# Side-chain swaps in a nanobody designed against a Nocardioides helix-turn-helix regulator

A binder to this site on a helix-turn-helix transcriptional regulator from Nocardioides faces a chemically mixed surface. Helices and adjoining loops place nonpolar side chains beside amides and charges of both signs, so covering the former risks stripping water from the latter. All structures and outcomes described here come from computational prediction, not measurement, and real binding may differ.

Target sequence: MPETAPPTTPQASSTGAPTDGSTASTLALSAREAQVIGLIVQGLSNDEIAATVFLSINSVKTYIRTAYRKIGVTRRAQAVVWGMTHGFAPDQGNGSRPD

Starting nanobody sequence: QLQLVESGGGLVQPGGSLRLSCAASGFFFFVYKHAWVRQPHGKGLEYIATISLDGSRTVYSDSVKGRFTISRDNAKNTLYLQMNSLKPEDTAMYYCARLAFRGKKLELDYKGQGTQVTVSS

Predicted complex (target, then binder):
């Protein structure tokens, strides 16, 4: 691929962000913002997120800041709760420690 | 409801090609890494290919490197595996897998029901 283009606006602003149409007052997340929120919900630190998506830590912090503004939160725990109620929760289901 | 549905398997002669597809629904496909894993009859799961969230980075097992290509289309919520130069050793059930972090480990979070690939004369 030529220079890795960041995901552009079309899919993130209208189709791939939160699925809840009742939140019309909430700005749609860009694809990068949604990816970062998903990884926050999965429990990664900023450094781990940066390594996972091949971005600088400063870029990750910027996406976090803009994503938090769009979803209306100010703290990481709030972002986790928001993501878990808006379709970002991974299946934790089969008991990581069954006994 | 979370689903991963594989298709495109079948019977093919050695040297042939197949293209597998995996349709994802019920979750934000583009926020997860994905993989193809396979299970030959009576054996454990083998990770054969993984792909990054945006599709820009791929990793292959040595057994398929150069013959198989993983790709994804995030707009269509679809994962693909192009399999060329198939060998009898590639005979297995092939699964589309979602990967997620649990703590610091990237783990298989969900896999579909699979599609059978059989390479035989």
């Amino acid at each position: 691929m030529p220079e890795t283009a960041p995901p552009t606006t079309p899919q993130a602003s209208s189709t791939g962000a939160p699925t809840d149409g009742s939140t019309a007052s909430t700005l749609a997340l860009s694809a990068r913002e949604a990816q970062v929120i998903g990884l926050i919900v999965q429990g990664l630190s900023n450094d781990e997120i940066a390594a996972t998506v091949f971005l600088s830590i400063n870029s990750v912090k910027t996406y976090i800041r803009t994503a938090y503004r769009k979803i209306g939160v100010t703290r990481r725990a709030q972002a986790v709760v928001w993501g878990m109620t808006h379709g970002f929760a991974p299946d934790q289901g089969n008991g990581s420690r069954p006994d | 409801q979370l689903q991963l549905v594989e298709s495109g398997g079948g019977l093919v002669q050695p040297g042939g090609s197949l293209r597998l597809s995996c349709a994802a629904s019920g979750f934000f496909f583009f926020v997860y890494k994905h993989a193809w894993v396979r299970q030959p009859h009576g054996k454990g799961l083998e990770y054969i290919a993984t792909i990054s969230l945006d599709g820009s980075r791929t990793v292959y097992s040595d057994s398929v490197k150069g013959r198989f290509t993983i790709s994804r289309d995030n707009a269509k919520n679809t994962l693909y595996l192009q399999m060329n130069s198939l060998k009898p050793e590639d005979t297995a059930m092939y699964y589309c897998a979602r990967l997620a972090f649990r703590g610091k480990k990237l783990e298989l979070d969900y896999k579909g029901q699979g599609t059978q690939v059989t390479v035989s004369s």

Numbering is sequential along each chain and follows no antibody scheme. Each candidate is made from and compared with the running best, initially the starting nanobody. CDR1, CDR2 and CDR3 are the binder's three recognition loops.

(1) L53V in CDR2 and A100V in CDR3 are together predicted to destabilize the complex severely. Beforehand, binder Leu53 rests against target Gln35, while binder Ala100 only grazes target Gln42 and Pro90. Afterward, the nanobody cannot be placed reliably. Valine shortens one side chain and enlarges the other, and either change could be responsible.

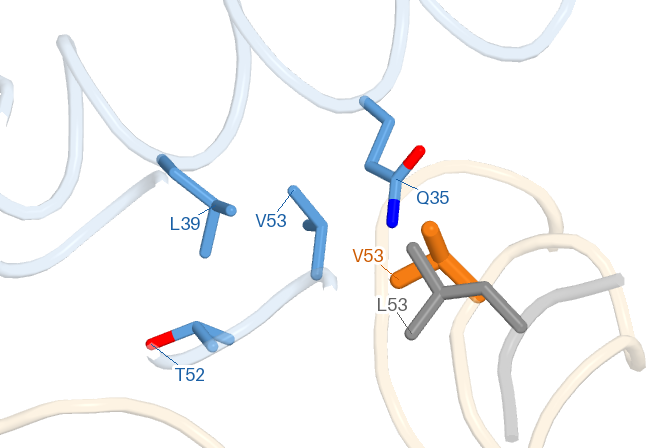
The L53V swap, with the old side chain in gray, the new one in orange, and target Gln35, Leu39, Thr52 and Val53 in blue. Here and below, any dashes link polar atoms that lie close in one sampled model; the text counts only contacts that most of the models share.

(2) Y32F in CDR1 with R57N in CDR2 is superior by the score, and this candidate becomes the running best. The pose shifts, but binder residue 32 still lies against target Gln42 and Pro90, and binder residue 57 against target Phe54. Shedding the tyrosine hydroxyl may make the ring easier to bury, although the two swaps cannot be credited separately.

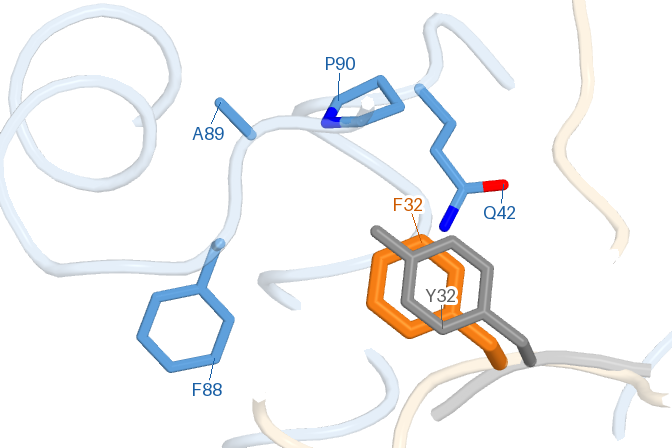
The Y32F swap beside target Gln42, Phe88, Ala89 and Pro90.

(3) K33N, at the end of CDR1, is predicted to diminish binding. Neither lysine nor asparagine keeps a consistent contact with the target, so direct contacts do not explain the loss. The accompanying shift in pose suggests an indirect effect.

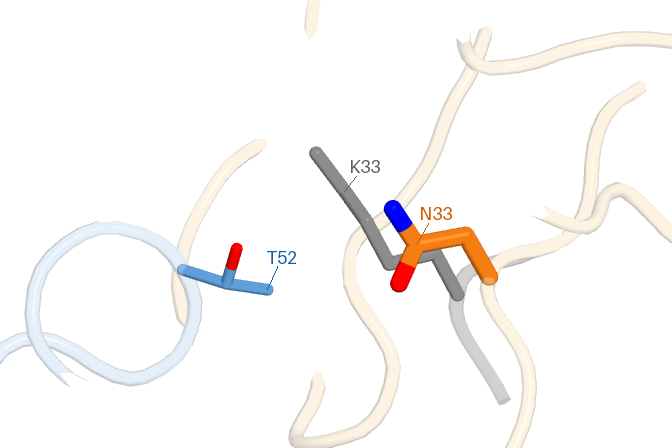
The K33N swap, shown with target Thr52.

(4) F32L is predicted to be strongly deleterious. Binder Phe32 lies against target Gln42 and Pro90, whereas the leucine variant has no dependable bound arrangement. Because leucine is also nonpolar, the position probably needs the size or flat face of an aromatic ring.

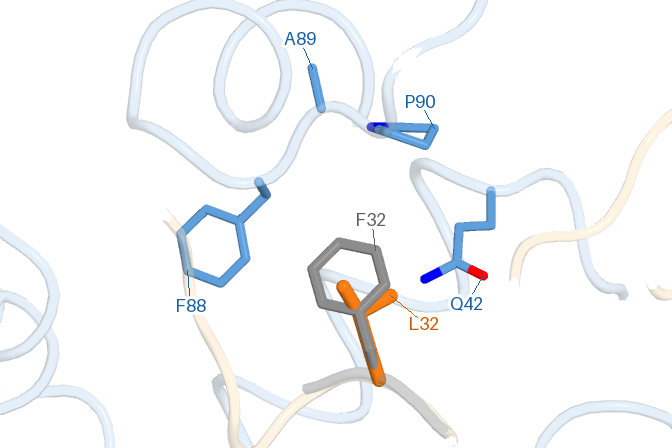
The F32L variant laid onto the earlier pose, with target Gln42, Phe88, Ala89 and Pro90.

(5) With K104L in CDR3, the nanobody is predicted to bind much more weakly. Binder Lys104 lies along target Glu48, forms a salt bridge with it and hydrogen-bonds to the backbone of target Gly43. Leucine can supply neither polar interaction, which plausibly explains why no convincing complex emerges.

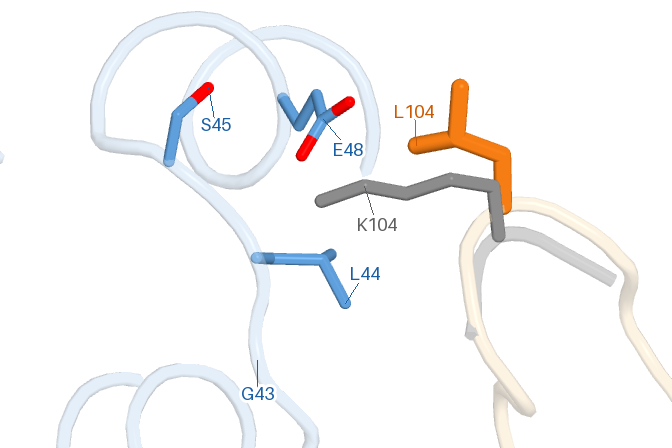
The K104L swap near target Gly43, Leu44, Ser45 and Glu48.

(6) F28S in CDR1 is inferior by the score. Binder Phe28 contacts target Gly21, Thr23, Gly87 and Phe88. In a shifted pose, serine instead hydrogen-bonds to the Gly87 backbone through both its side chain and its own backbone, and binder Val31 gains contact with target Gly38. These additions apparently fail to repay the lost nonpolar packing, perhaps because exposed polar groups already have partners in water.

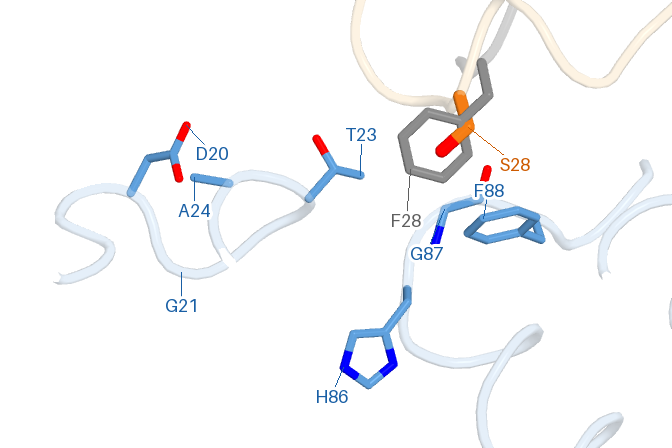
The F28S swap among target residues including Gly21, Thr23, Gly87 and Phe88.

(7) Combining F28H with F32L is predicted to destabilize the complex greatly. The two binder phenylalanines normally meet the target around Phe88 and Pro90, respectively, and the double variant has no trustworthy placement. F32L alone is similarly damaging in candidate 4, so little can be concluded about histidine at position 28.

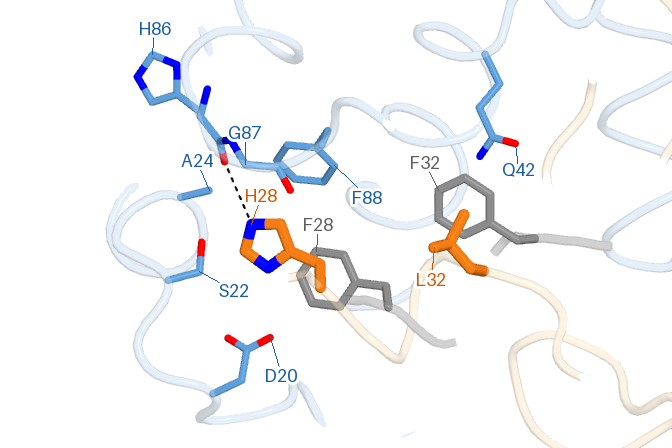
The F28H and F32L swaps, with target residues including Gln42, His86, Gly87 and Phe88.

(8) D109S in CDR3 is predicted to boost binding and is carried forward. Binder Asp109 touches target Asp91 and hydrogen-bonds to its backbone, but this brings two negative charges together. In the adjusted pose, Ser109 hydrogen-bonds to the backbone of target Pro90, and its own backbone bonds to target Gln92. Binder Phe28 also gains contact with target Pro18. The likely benefit is relief of charge repulsion by a small residue that still forms hydrogen bonds.

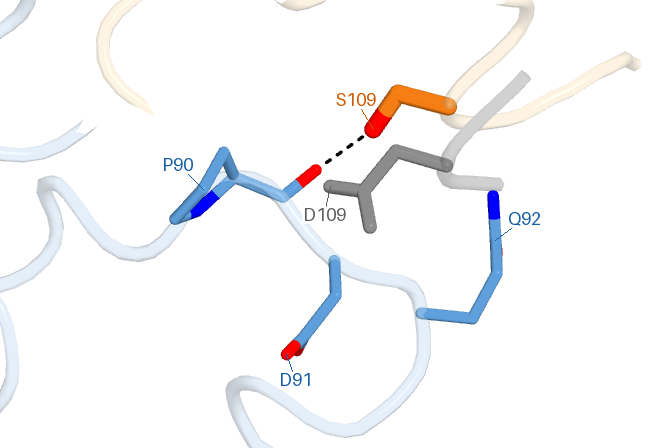
The D109S swap alongside target Pro90, Asp91 and Gln92.

(9) F27L in CDR1 is far inferior by the score. Binder Phe27 merely brushes target Pro18, yet with leucine the binding geometry becomes uncertain. So slight a contact does not account for the loss, and the ring may instead support the shape of CDR1.

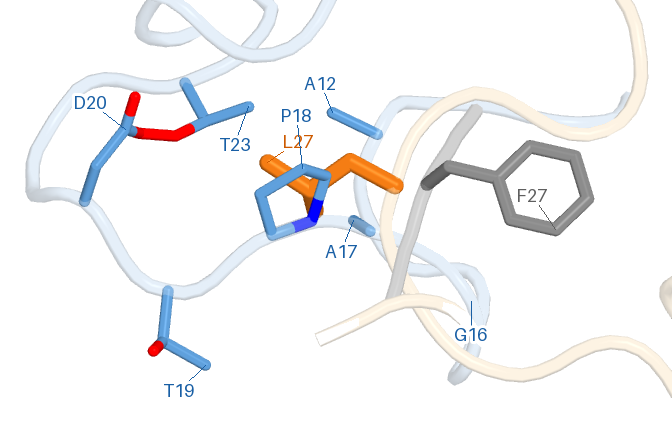
The F27L variant laid onto the earlier pose, with target residues including Ala17, Pro18 and Thr19.

(10) S109Y is predicted to diminish binding sharply. Binder Tyr109 leans on target Pro90 and Asp91 in a shifted pose, but the hydrogen bonds that Ser109 makes to target Pro90 and Gln92 are gone. Both residues carry a hydroxyl, so the bulk and reach of tyrosine seem to be the difficulty.

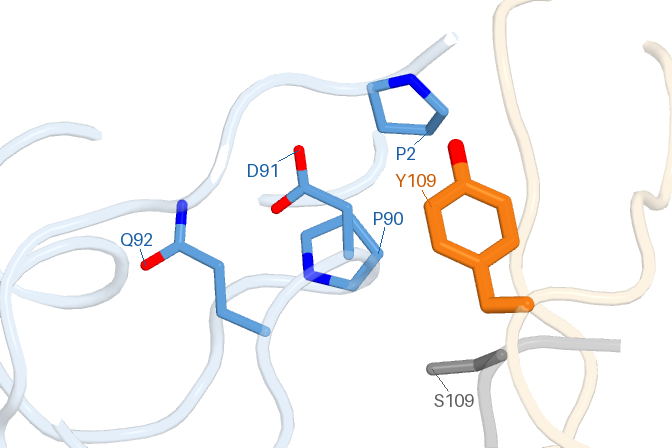
The S109Y swap with target Pro2, Pro90, Asp91 and Gln92.

(11) The pair N57R and A100F is predicted to be highly deleterious. Binder residue 57 stays against target Phe54, while Phe100 keeps alanine's contact with target Gln42 and adds target Pro90. The pose moves, and binder Phe28 loses target Pro18. The larger residue at 100 may nudge the nanobody out of position, but this candidate does not isolate it.

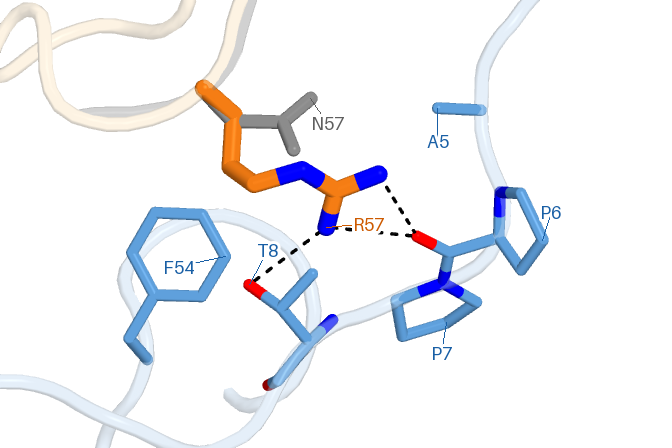
The N57R swap, with the old binder laid onto the new pose, near target Phe54 and Ala5 to Thr8.

(12) With S52Y and D54E, both in CDR2, the candidate is predicted to bind more weakly. Binder Tyr52 presses on target Phe54, which serine scarcely reaches, and the pose shifts. The salt bridge from binder Asp54 to target Arg32 gives way to a hydrogen bond from Glu54 to target Gln35. Losing the ion pair may outweigh the added packing, though tyrosine could itself be unfavorable.

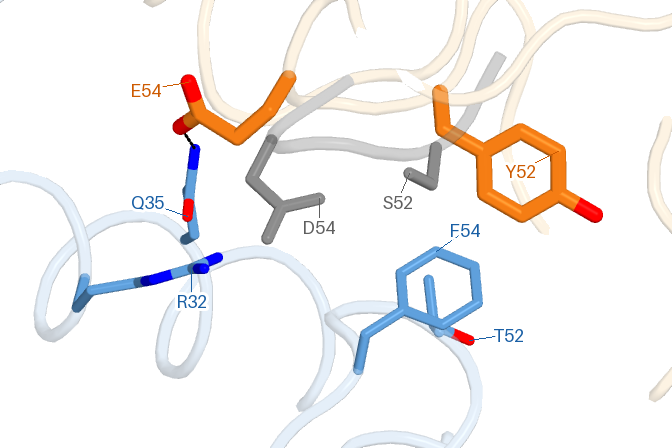
The D54E and S52Y swaps with target Arg32, Gln35, Thr52 and Phe54.

(13) F28I is predicted to stabilize the complex and joins the running best. As the pose shifts, binder Ile28 keeps the contacts with target Gly87 and Phe88 but gives up those with target Pro18, Thr23 and Ala24. Taken with the serine result, this suggests that a nonpolar fit against Gly87 and Phe88 matters more than aromaticity or contact with the target's N-terminal region.

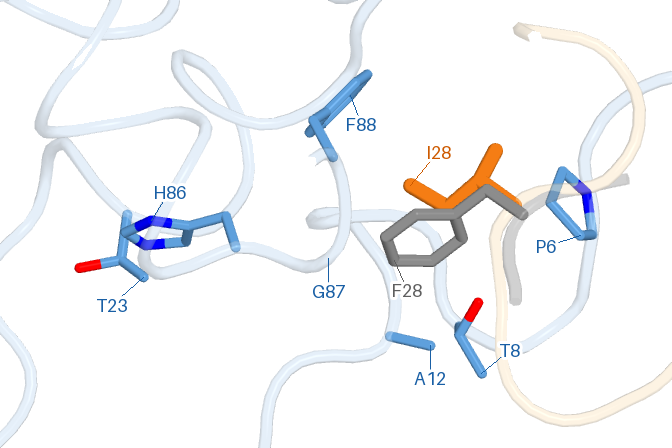
The F28I swap among target residues including Thr23, His86, Gly87 and Phe88.

(14) S56R in CDR2 is predicted to be roughly neutral and is not retained. Binder Ser56 has only marginal contact with target Phe54, while arginine brings a positive charge near target Arg32. Elsewhere, binder Tyr110 gains contacts with target Gly93 and Asn94. These effects may cancel, or each may simply be small.

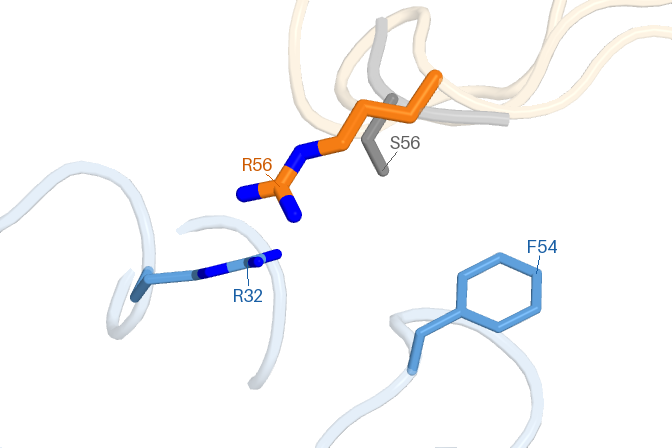
The S56R swap with target Arg32 and Phe54.

(15) F101G in CDR3 is predicted to destabilize the complex markedly. Binder Phe101 covers target Leu39, Gln42, Leu44 and Thr52, and its backbone hydrogen-bonds to Gln42. The glycine variant adopts a different pose, in which this residue makes only a backbone hydrogen bond to target Thr52. The ring probably anchors CDR3 on a largely nonpolar patch, and glycine may also loosen the loop.

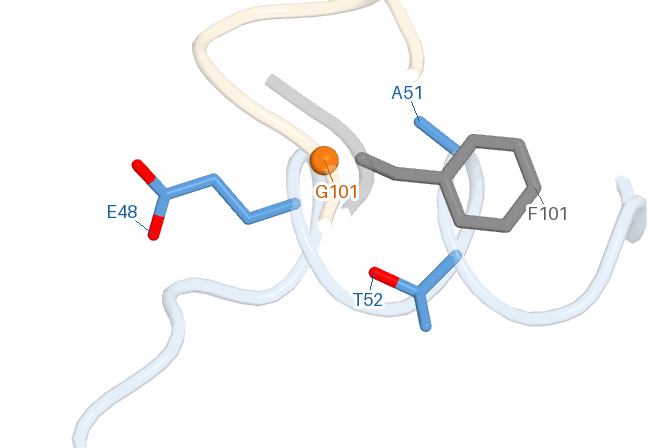
The F101G swap, with the old binder laid onto the new pose, beside target Glu48, Ala51 and Thr52.

(16) R102N, at the next CDR3 position, is inferior by the score. Binder Arg102 sits near the like charge of target Arg97, whereas asparagine makes no persistent target contact in the shifted pose. Removing a repulsion would be expected to help, so the contacts leave this result unexplained.

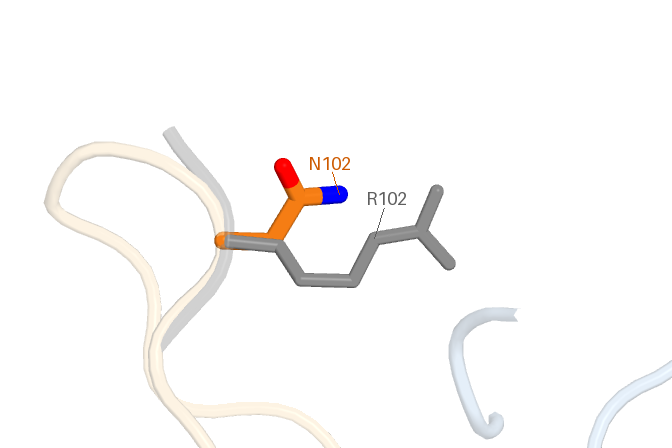
The R102N swap, with the old binder laid onto the new pose and no target residue close enough to draw.

(17) A candidate carrying F32V and S52M is predicted to bind far more weakly. In the running best, binder Phe32 meets target Gln42 and Pro90, and binder Ser52 skims target Phe54. The variant has no well-defined pose. Loss of the ring would echo candidate 4, but a contribution from methionine cannot be excluded.

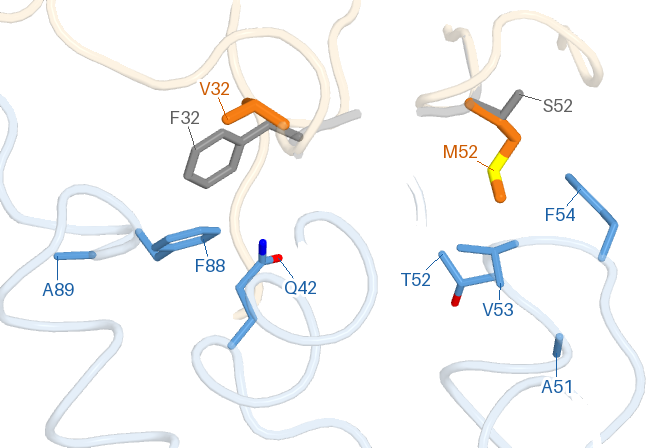
The F32V and S52M variant laid onto the earlier pose, with target residues including Gln42, Thr52, Phe54 and Phe88.

(18) V31I in CDR1 together with N57R is predicted to be beneficial, and both swaps are kept. Like valine, binder Ile31 contacts target Ala34, Gln35 and Phe88, and binder Arg57, the starting residue, takes over asparagine's contact with target Phe54. Isoleucine's extra carbon may fill the same space more snugly, but the unchanged partners do not reveal which swap helps.

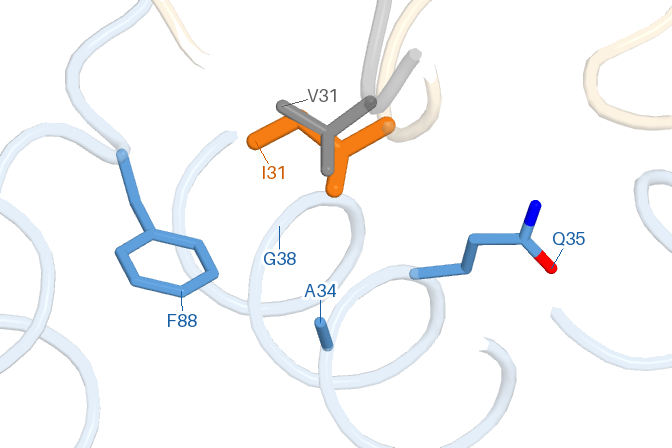
The V31I swap with target Ala34, Gln35, Gly38 and Phe88.

(19) K104L with S109I is predicted to diminish binding drastically. The swaps remove the binder side chains that bond to target Glu48 and to the target backbone at Gly43 and Pro90, and no credible pose remains. K104L alone causes a large loss in candidate 5, so the effect of isoleucine at 109 is unresolved.

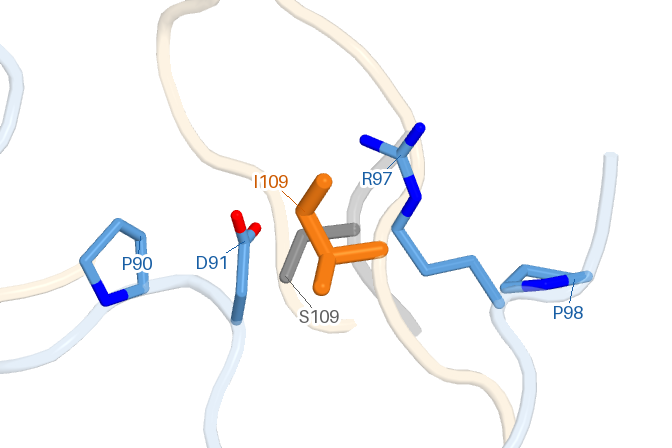
The S109I swap near target Pro90, Asp91, Arg97 and Pro98.

The best design overall is candidate 18, which differs from the start by F28I, V31I, Y32F and D109S. It is far superior to the starting nanobody by the score, and its interface is predicted with confidence.

Final nanobody sequence: QLQLVESGGGLVQPGGSLRLSCAASGFIFFIFKHAWVRQPHGKGLEYIATISLDGSRTVYSDSVKGRFTISRDNAKNTLYLQMNSLKPEDTAMYYCARLAFRGKKLELSYKGQGTQVTVSS

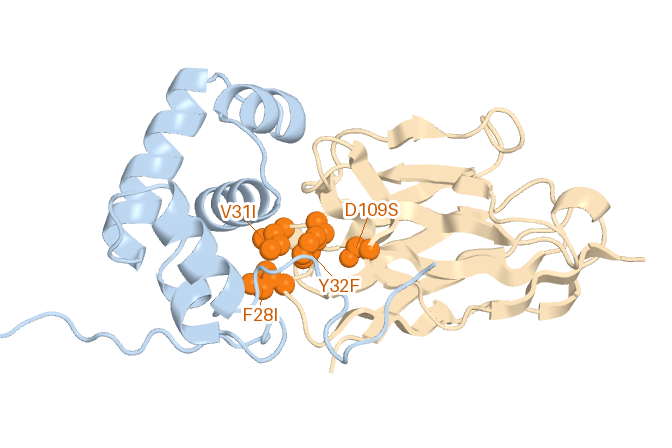
The whole final complex, with the target in pale blue, the binder in pale orange and the side chains that differ from the start as orange spheres.

Against this target, the predictions favor well-fitted nonpolar side chains in CDR1 and CDR3. Binder position 32 prefers an aromatic ring against target Gln42 and Pro90, and position 101 is well served by phenylalanine over target Leu39, Leu44 and Thr52. At binder position 28, isoleucine suits target Gly87 and Phe88 better than phenylalanine or serine does. Binder Phe30 and Ile31 cover the target helix around Ala34 and Gln35, with binder Leu53 alongside and binder Arg57 on target Phe54, although none of these four is tested alone.

Around this packing, the predictions favor complementary polar groups: lysine at binder position 104 for target Glu48 and Gly43, and a small, uncharged hydrogen-bond donor at 109 for the backbone of target Pro90, which binder Arg98 also engages. Binder Asp54 opposite target Arg32 appears worth keeping, on less direct evidence. The changes to avoid are a negative charge or a bulky ring at 109, a nonpolar replacement at 104, a small polar residue at 28, and removal of the rings at 32 and 101. Binder Phe27, Lys33 and Arg102 also warrant caution, since the swaps tried there are predicted to weaken binding even though these residues make little favorable contact with the target.